# Refining a minibinder against the G5P protein

The target is the putative gamma DNA binding protein G5P: MNLQNGTYIKGEIRGVKTREVVKRDTGEHFQFYYVVVEDDPVRDKKDIQLSRDAVNAGLYGKLQGLVGRVALIPAYVNSKNNYLSWHYSGVDLPMLTDRPQAQEKAS

The starting design is a minibinder of 71 residues: SNLEVAKLEIIFIDKKTGKVASRLEIIIAVEVDGKGITPRSVAERLFRLIEKEMQQHGYRLKLRFEDLSNQ

Every structure and outcome here is computed, and none comes from a binding measurement.

In the starting model, the binder's second strand runs alongside a target strand, with backbone hydrogen bonds from binder I27 to target Y8 and from binder A29 to target G6. At one end of this pairing, binder L3, V5 and A29 gather around the target's own L3. At the other, binder S22 and R23 meet the target loop carrying P41 and V42. The binder's first helix covers a neighboring, largely nonpolar surface made of target V77, S79, L84 and W86.

Each mutant is built on the best design so far and compared with it. Its substitutions are carried forward only if predicted binding improves.

## The paired strands and their surroundings

Predicted binding with I27W, L49W and I50L worsens. In the starting design, binder I27 rests against target Y8, L49 lies over target V77, S79 and L84, and I50 meets target L84 and W86. The mutant has no reliably modelled position on the target, so its contacts are unknown. Two tryptophans may be too bulky for these surfaces, but the effects of the three substitutions cannot be separated.

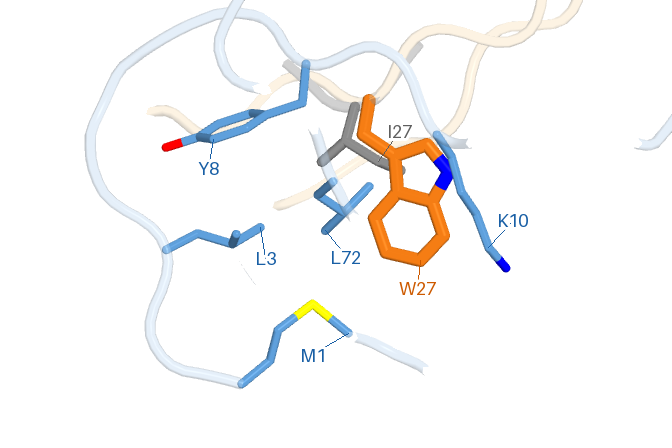
Binder substitution I27W is shown with the old side chain in gray, the new one in orange, and target M1, L3, Y8, K10 and L72 in blue. In every panel, a dashed line is a polar contact in that particular model; the text goes by what most predictions agree on, which may be fewer bonds.

The I27R variant's predicted affinity for the target decreases sharply. Isoleucine favors a strand conformation and offers a nonpolar surface to the ring of target Y8, whereas arginine is long, flexible and charged. No dependable complex emerges, but because this substitution comes alone, it suggests that binder position 27 needs a hydrophobic side chain.

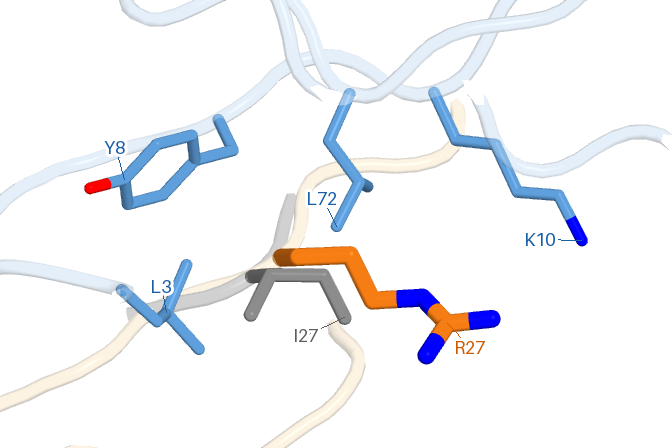
Binder I27R is shown with target L3, Y8, K10 and L72.

With L24I, I27L and E31R, modelled binding falls short of the best design so far. Originally, binder L24 sits against target K46 and W86, I27 against target Y8, and the backbone of E31 hydrogen bonds to target N5. The mutant's placement is uncertain. Exchanging leucine and isoleucine preserves size but moves the branch point, which could spoil a close fit, though the charge reversal at position 31 may also contribute.

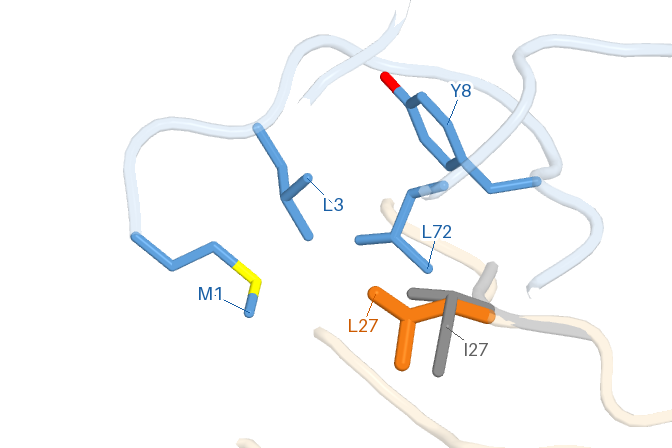
Binder I27L appears among target M1, L3, Y8 and L72.

With I26V, I50V and E53D, the binder's predicted hold on the target loosens. Each substitution removes a carbon from a side chain that touches the target: I26 at target T7, I50 at target L84 and W86, and E53 at target L84. The shorter residues may fail to reach their partners, although the mutant complex is too uncertain to confirm this.

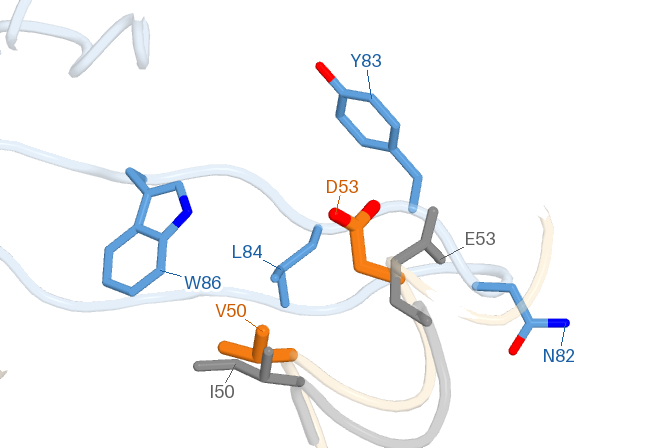
Binder E53D and I50V are drawn with target N82, Y83, L84 and W86.

Against the target, the E25M form is predicted to perform worse than the best design so far. Both glutamate and methionine only graze target Y8, I9 and K10, and binder I27 even gains a contact with target L72. These contacts do not explain the decline. One possibility is that the glutamate's negative charge is useful near target K10.

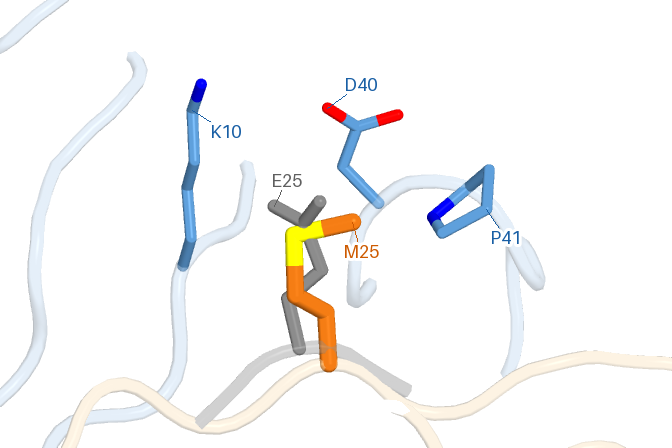
Binder E25M is shown near target K10, D40 and P41.

## The strand's ends and the adjoining surfaces

Computed binding with L3A, S22D and L24M worsens greatly, and the mutant cannot be placed on the target with confidence. Alanine removes most of the binder side chain that meets target L3. Aspartate adds a charge where S22 rests on target V42, and methionine puts a flexible chain where leucine meets target K46 and W86. Any of these could be responsible.

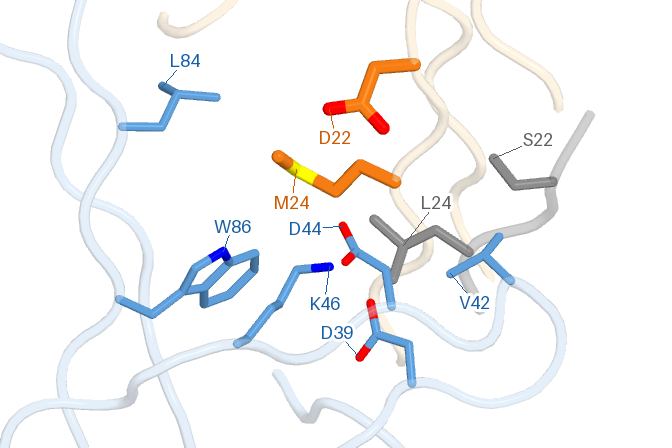
Binder L24M and S22D appear with target D39, V42, D44, K46, L84 and W86.

The S22G variant's expected affinity decreases. Serine lies against target V42, while glycine, which has no side chain, hardly reaches it. Glycine also makes a strand more flexible, so the cost may combine a lost contact with a less firmly shaped backbone.

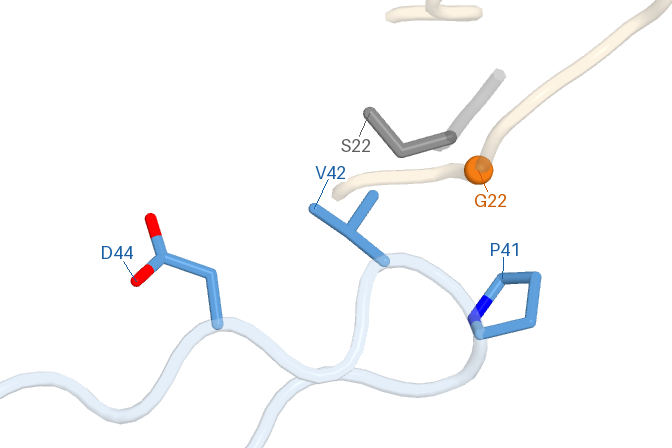
Binder S22G is drawn beside target P41, V42 and D44.

The mutant combining R23L, E31L and E53D parallels the best design so far in predicted binding. Binder D53 hydrogen bonds to target S79 and to the target backbone from K80 through Y83, and binder H57 now touches target N82. However, L23 has a looser contact with target P41 than arginine does, and binder L49 leaves target V77. Position 31 keeps its backbone bond to target N5. Gains and losses may cancel, and new hydrogen bonds can yield little when a charged group must shed water to form them.

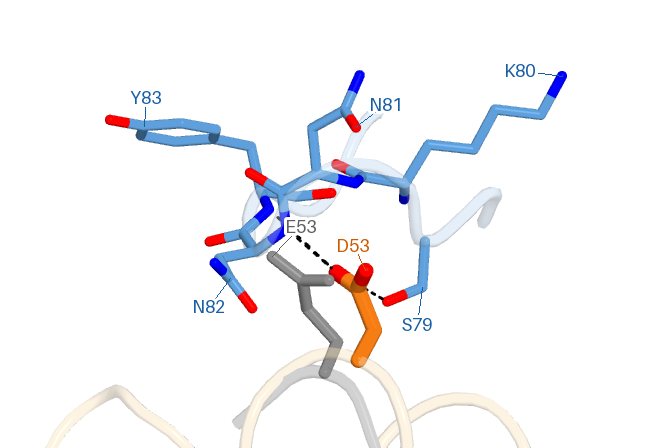
Binder E53D is shown with target S79, K80, N81, N82 and Y83, with the old binder superimposed on the new pose.

With I27F, the modelled hold on the target is essentially unchanged. Phenylalanine preserves the backbone bond to target Y8, but its side chain settles against target M1 and L72. Meanwhile, binder V5, I26 and L49 lose their respective contacts with target L3, T7 and V77. Position 27 thus appears to accept a larger hydrophobic group, exchanging one set of contacts for another.

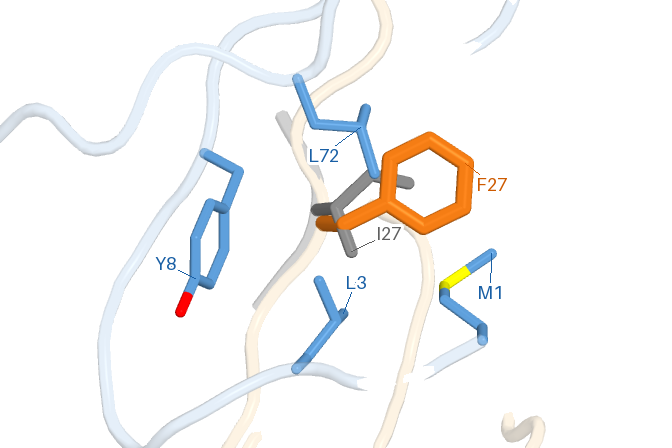
Binder I27F appears among target M1, L3, Y8 and L72.

The A21Y form is predicted to perform on a par with the best design so far. Alanine only brushes target V42, and tyrosine makes similarly faint contact with target V42 and D44. At this edge of the interface, the ring probably buries too little surface to matter. The starting design remains the best design so far.

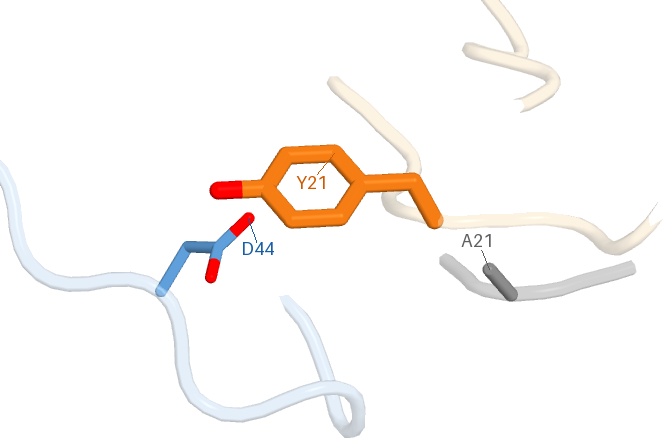
Binder A21Y is shown beside target D44.

## The target loops and the rim of the site

Predicted binding with R23H, Q56K and H57R improves, and all three substitutions are carried forward. On the binder strand, position 23 shifts its contact from target P41 to V42. On the helix, two positions without a consistent partner now approach target N82: K56 touches it lightly, and R57 hydrogen bonds to its backbone. Arginine's length and hydrogen bond donors suit it to reaching a loop backbone, but no single substitution can be credited with the gain.

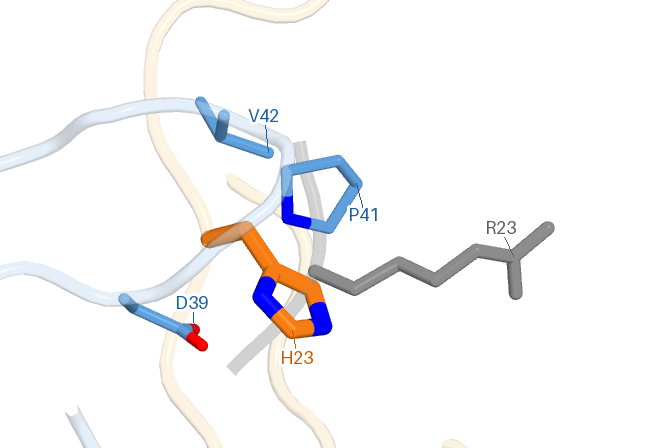
Binder R23H is drawn with target D39, P41 and V42.

The E31N variant's computed affinity increases greatly, making it the best design so far. The local contact actually diminishes, since E31 leans on target N5 in the preceding design and N31 scarcely meets it. The new contacts lie farther along the strand, between binder H23 and target D39 and between binder L24 and target I9. A shorter, neutral residue at this end may let the whole strand seat more favorably.

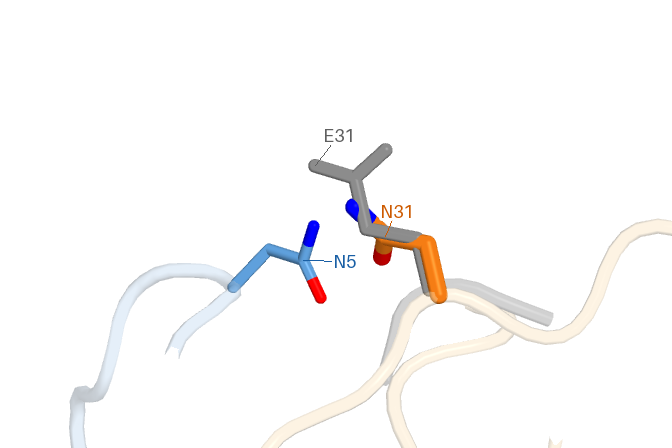
Binder E31N is shown next to target N5.

The L49V variant's predicted binding matches that of the best design so far. Leucine covers target V77 and S79, whereas the smaller valine only skims target V77, S79 and L84. Giving up this packing has no clear cost, which suggests that position 49 contributes little in this design. With no improvement, L49 stays.

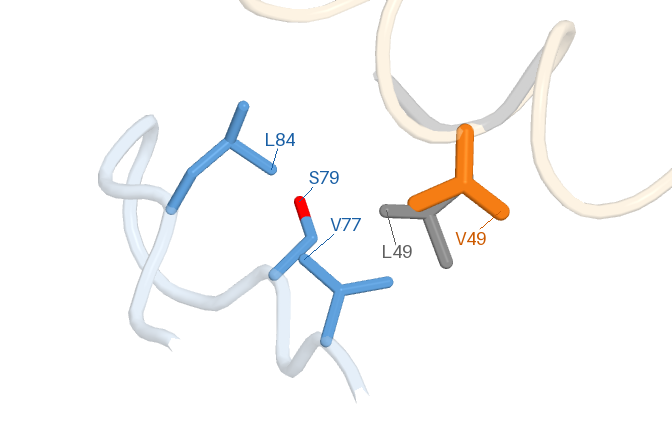
Binder L49V appears with target V77, S79 and L84.

With N31Y, the binder's expected hold loosens markedly. Tyrosine replaces a faint contact with a hydrogen bond from its own backbone to target N5, so the contacts alone do not account for the loss. Glutamate and leucine make that bond in earlier designs too, while the favored asparagine lacks it. A compact side chain may matter more here than close engagement of target N5.

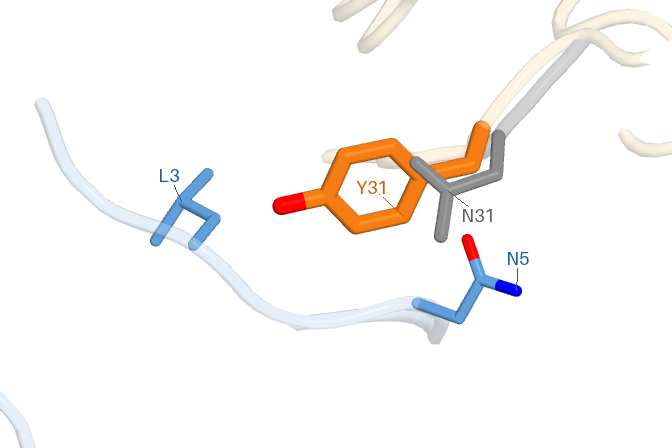
Binder N31Y is drawn with target L3 and N5.

Against the target, the A21E form is predicted to perform far worse than the best design so far. In that design, binder S22 hydrogen bonds to target D44, and binder H23 both bonds to and rests against target D39. The mutant loses all of these interactions, along with position 21's light touch on target V42. Repulsion between glutamate and the target's aspartates is a plausible cause.

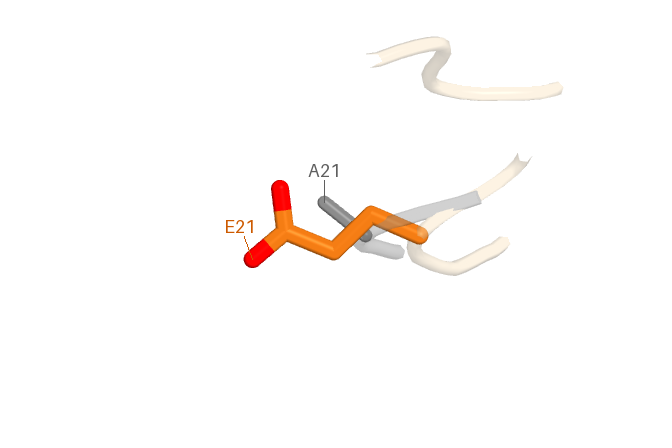
Binder A21E is shown with the old binder superimposed on the new pose and no target residue near enough to draw.

Modelled binding with H23V worsens greatly. Histidine hydrogen bonds to target D39, lies against target D39 and V42, and bonds through its backbone to target K46. Valine has no polar side chain group and makes only glancing contact with target D39, P41 and V42. Binder L24 also loses target I9, and binder E25 loses its packing and backbone pairing with target K10, although binder I26 regains target T7. Histidine therefore seems to anchor this stretch of the strand.

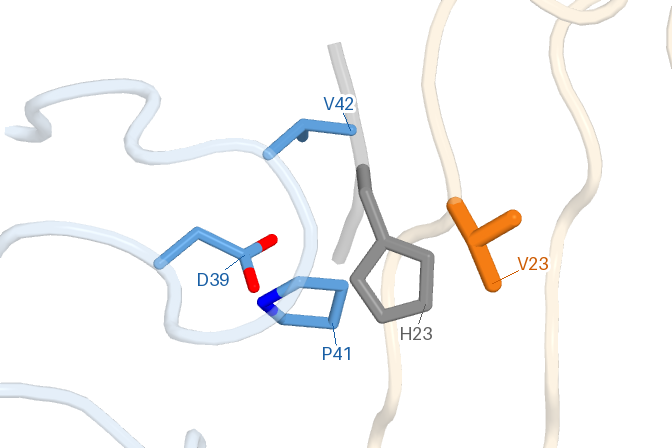
Binder H23V appears beside target D39, P41 and V42.

The A21P variant's predicted affinity decreases steeply. As with A21E, position 21 parts from target V42, binder S22 and H23 lose their bonds to target D44 and D39, and a renewed contact between binder I26 and target T7 fails to compensate. Proline is uncharged, so repulsion cannot explain both results. Its constrained backbone probably disturbs the same neighbors by a different route.

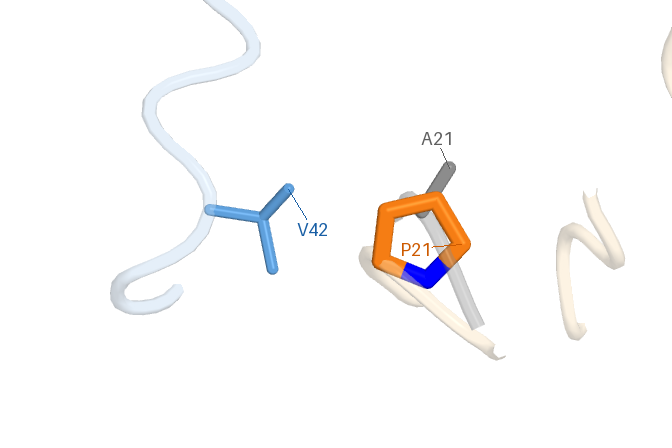
Binder A21P is shown near target V42, with the old binder superimposed on the new pose.

## The helix face

With binder substitutions V42I, I50L and E53D, computed binding falls far below that of the best design so far. Binder position 42 remains in marginal contact with target T7, while L50 keeps target L84 but loses W86. In the best design so far, E53 hydrogen bonds to target S79 and the backbone of target N82; D53 makes neither bond and simply rests on target N82 and L84. Binder H23 also loses its packing against target D39 and its backbone bond to target K46. Poorer helix fit may unsettle the strand, but the responsible substitution is not isolated.

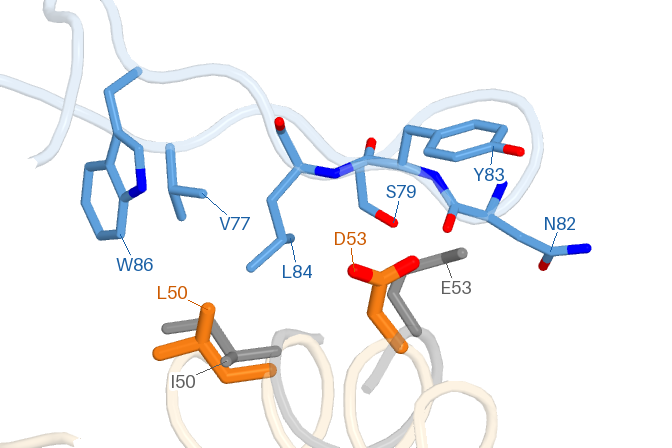
Binder E53D and I50L are drawn with target V77, S79, N82, Y83, L84 and W86.

With E53I, the predicted hold on the target tightens, and the substitution is kept. Isoleucine gives up glutamate's hydrogen bonds and nestles against target S79, N82, Y83 and L84. A nonpolar side chain probably suits this patch because it covers the surface without the cost of burying a charge. The improvement comes even though binder E25 now lies close to the similarly charged target D39.

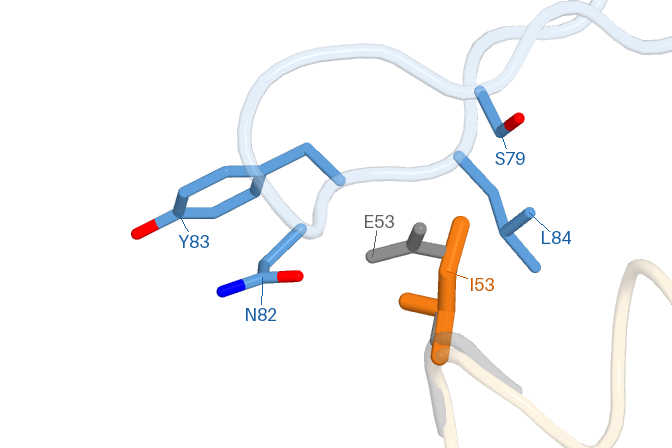
Binder E53I is shown with target S79, N82, Y83 and L84.

## The whole interface

The best design overall carries R23H, E31N, E53I, Q56K and H57R. It is predicted to bind far better than the starting design, and its interface is modelled with confidence.

Its sequence is: SNLEVAKLEIIFIDKKTGKVASHLEIIIAVNVDGKGITPRSVAERLFRLIEKIMQKRGYRLKLRFEDLSNQ

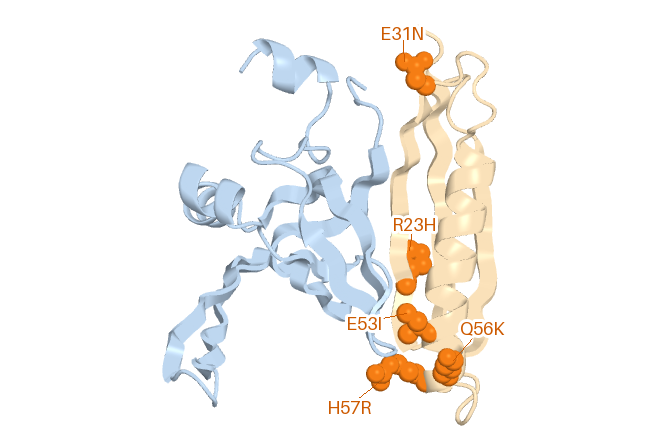
The whole complex is shown with the target in pale blue, the binder in pale orange, and side chains that differ from the start as orange spheres.

The predictions favor a binder strand whose positions 25, 27 and 29 pair with the backbone of target K10, Y8 and G6. Position 27 does well with isoleucine or phenylalanine and poorly with arginine, while glutamate outperforms methionine at 25 in the starting design. Nonpolar binder residues at 3, 5 and 29 surround target L3, and binder L24 meets target I9, K46 and W86, although none of these positions is tested alone. At position 31, compact, neutral asparagine is strongly preferred to glutamate or tyrosine.

Near target D39 and D44, the models favor side chains that donate hydrogen bonds, with histidine at binder position 23 and serine at 22. Valine at 23 and glycine at 22 are best avoided. So are glutamate and proline at 21, a position that hardly contacts the target but can disrupt its neighbors.

On the helix, the predictions favor hydrophobic cover for target L84 and its surroundings. Isoleucine is preferred to glutamate at binder position 53. Isoleucine at 50 also reaches target W86 and seems worth keeping, though its replacements are tested only in combination. Position 49 tolerates a smaller side chain, and the long, polar binder residues K56 and R57 complete the modelled interface with hydrogen bonds to target N82.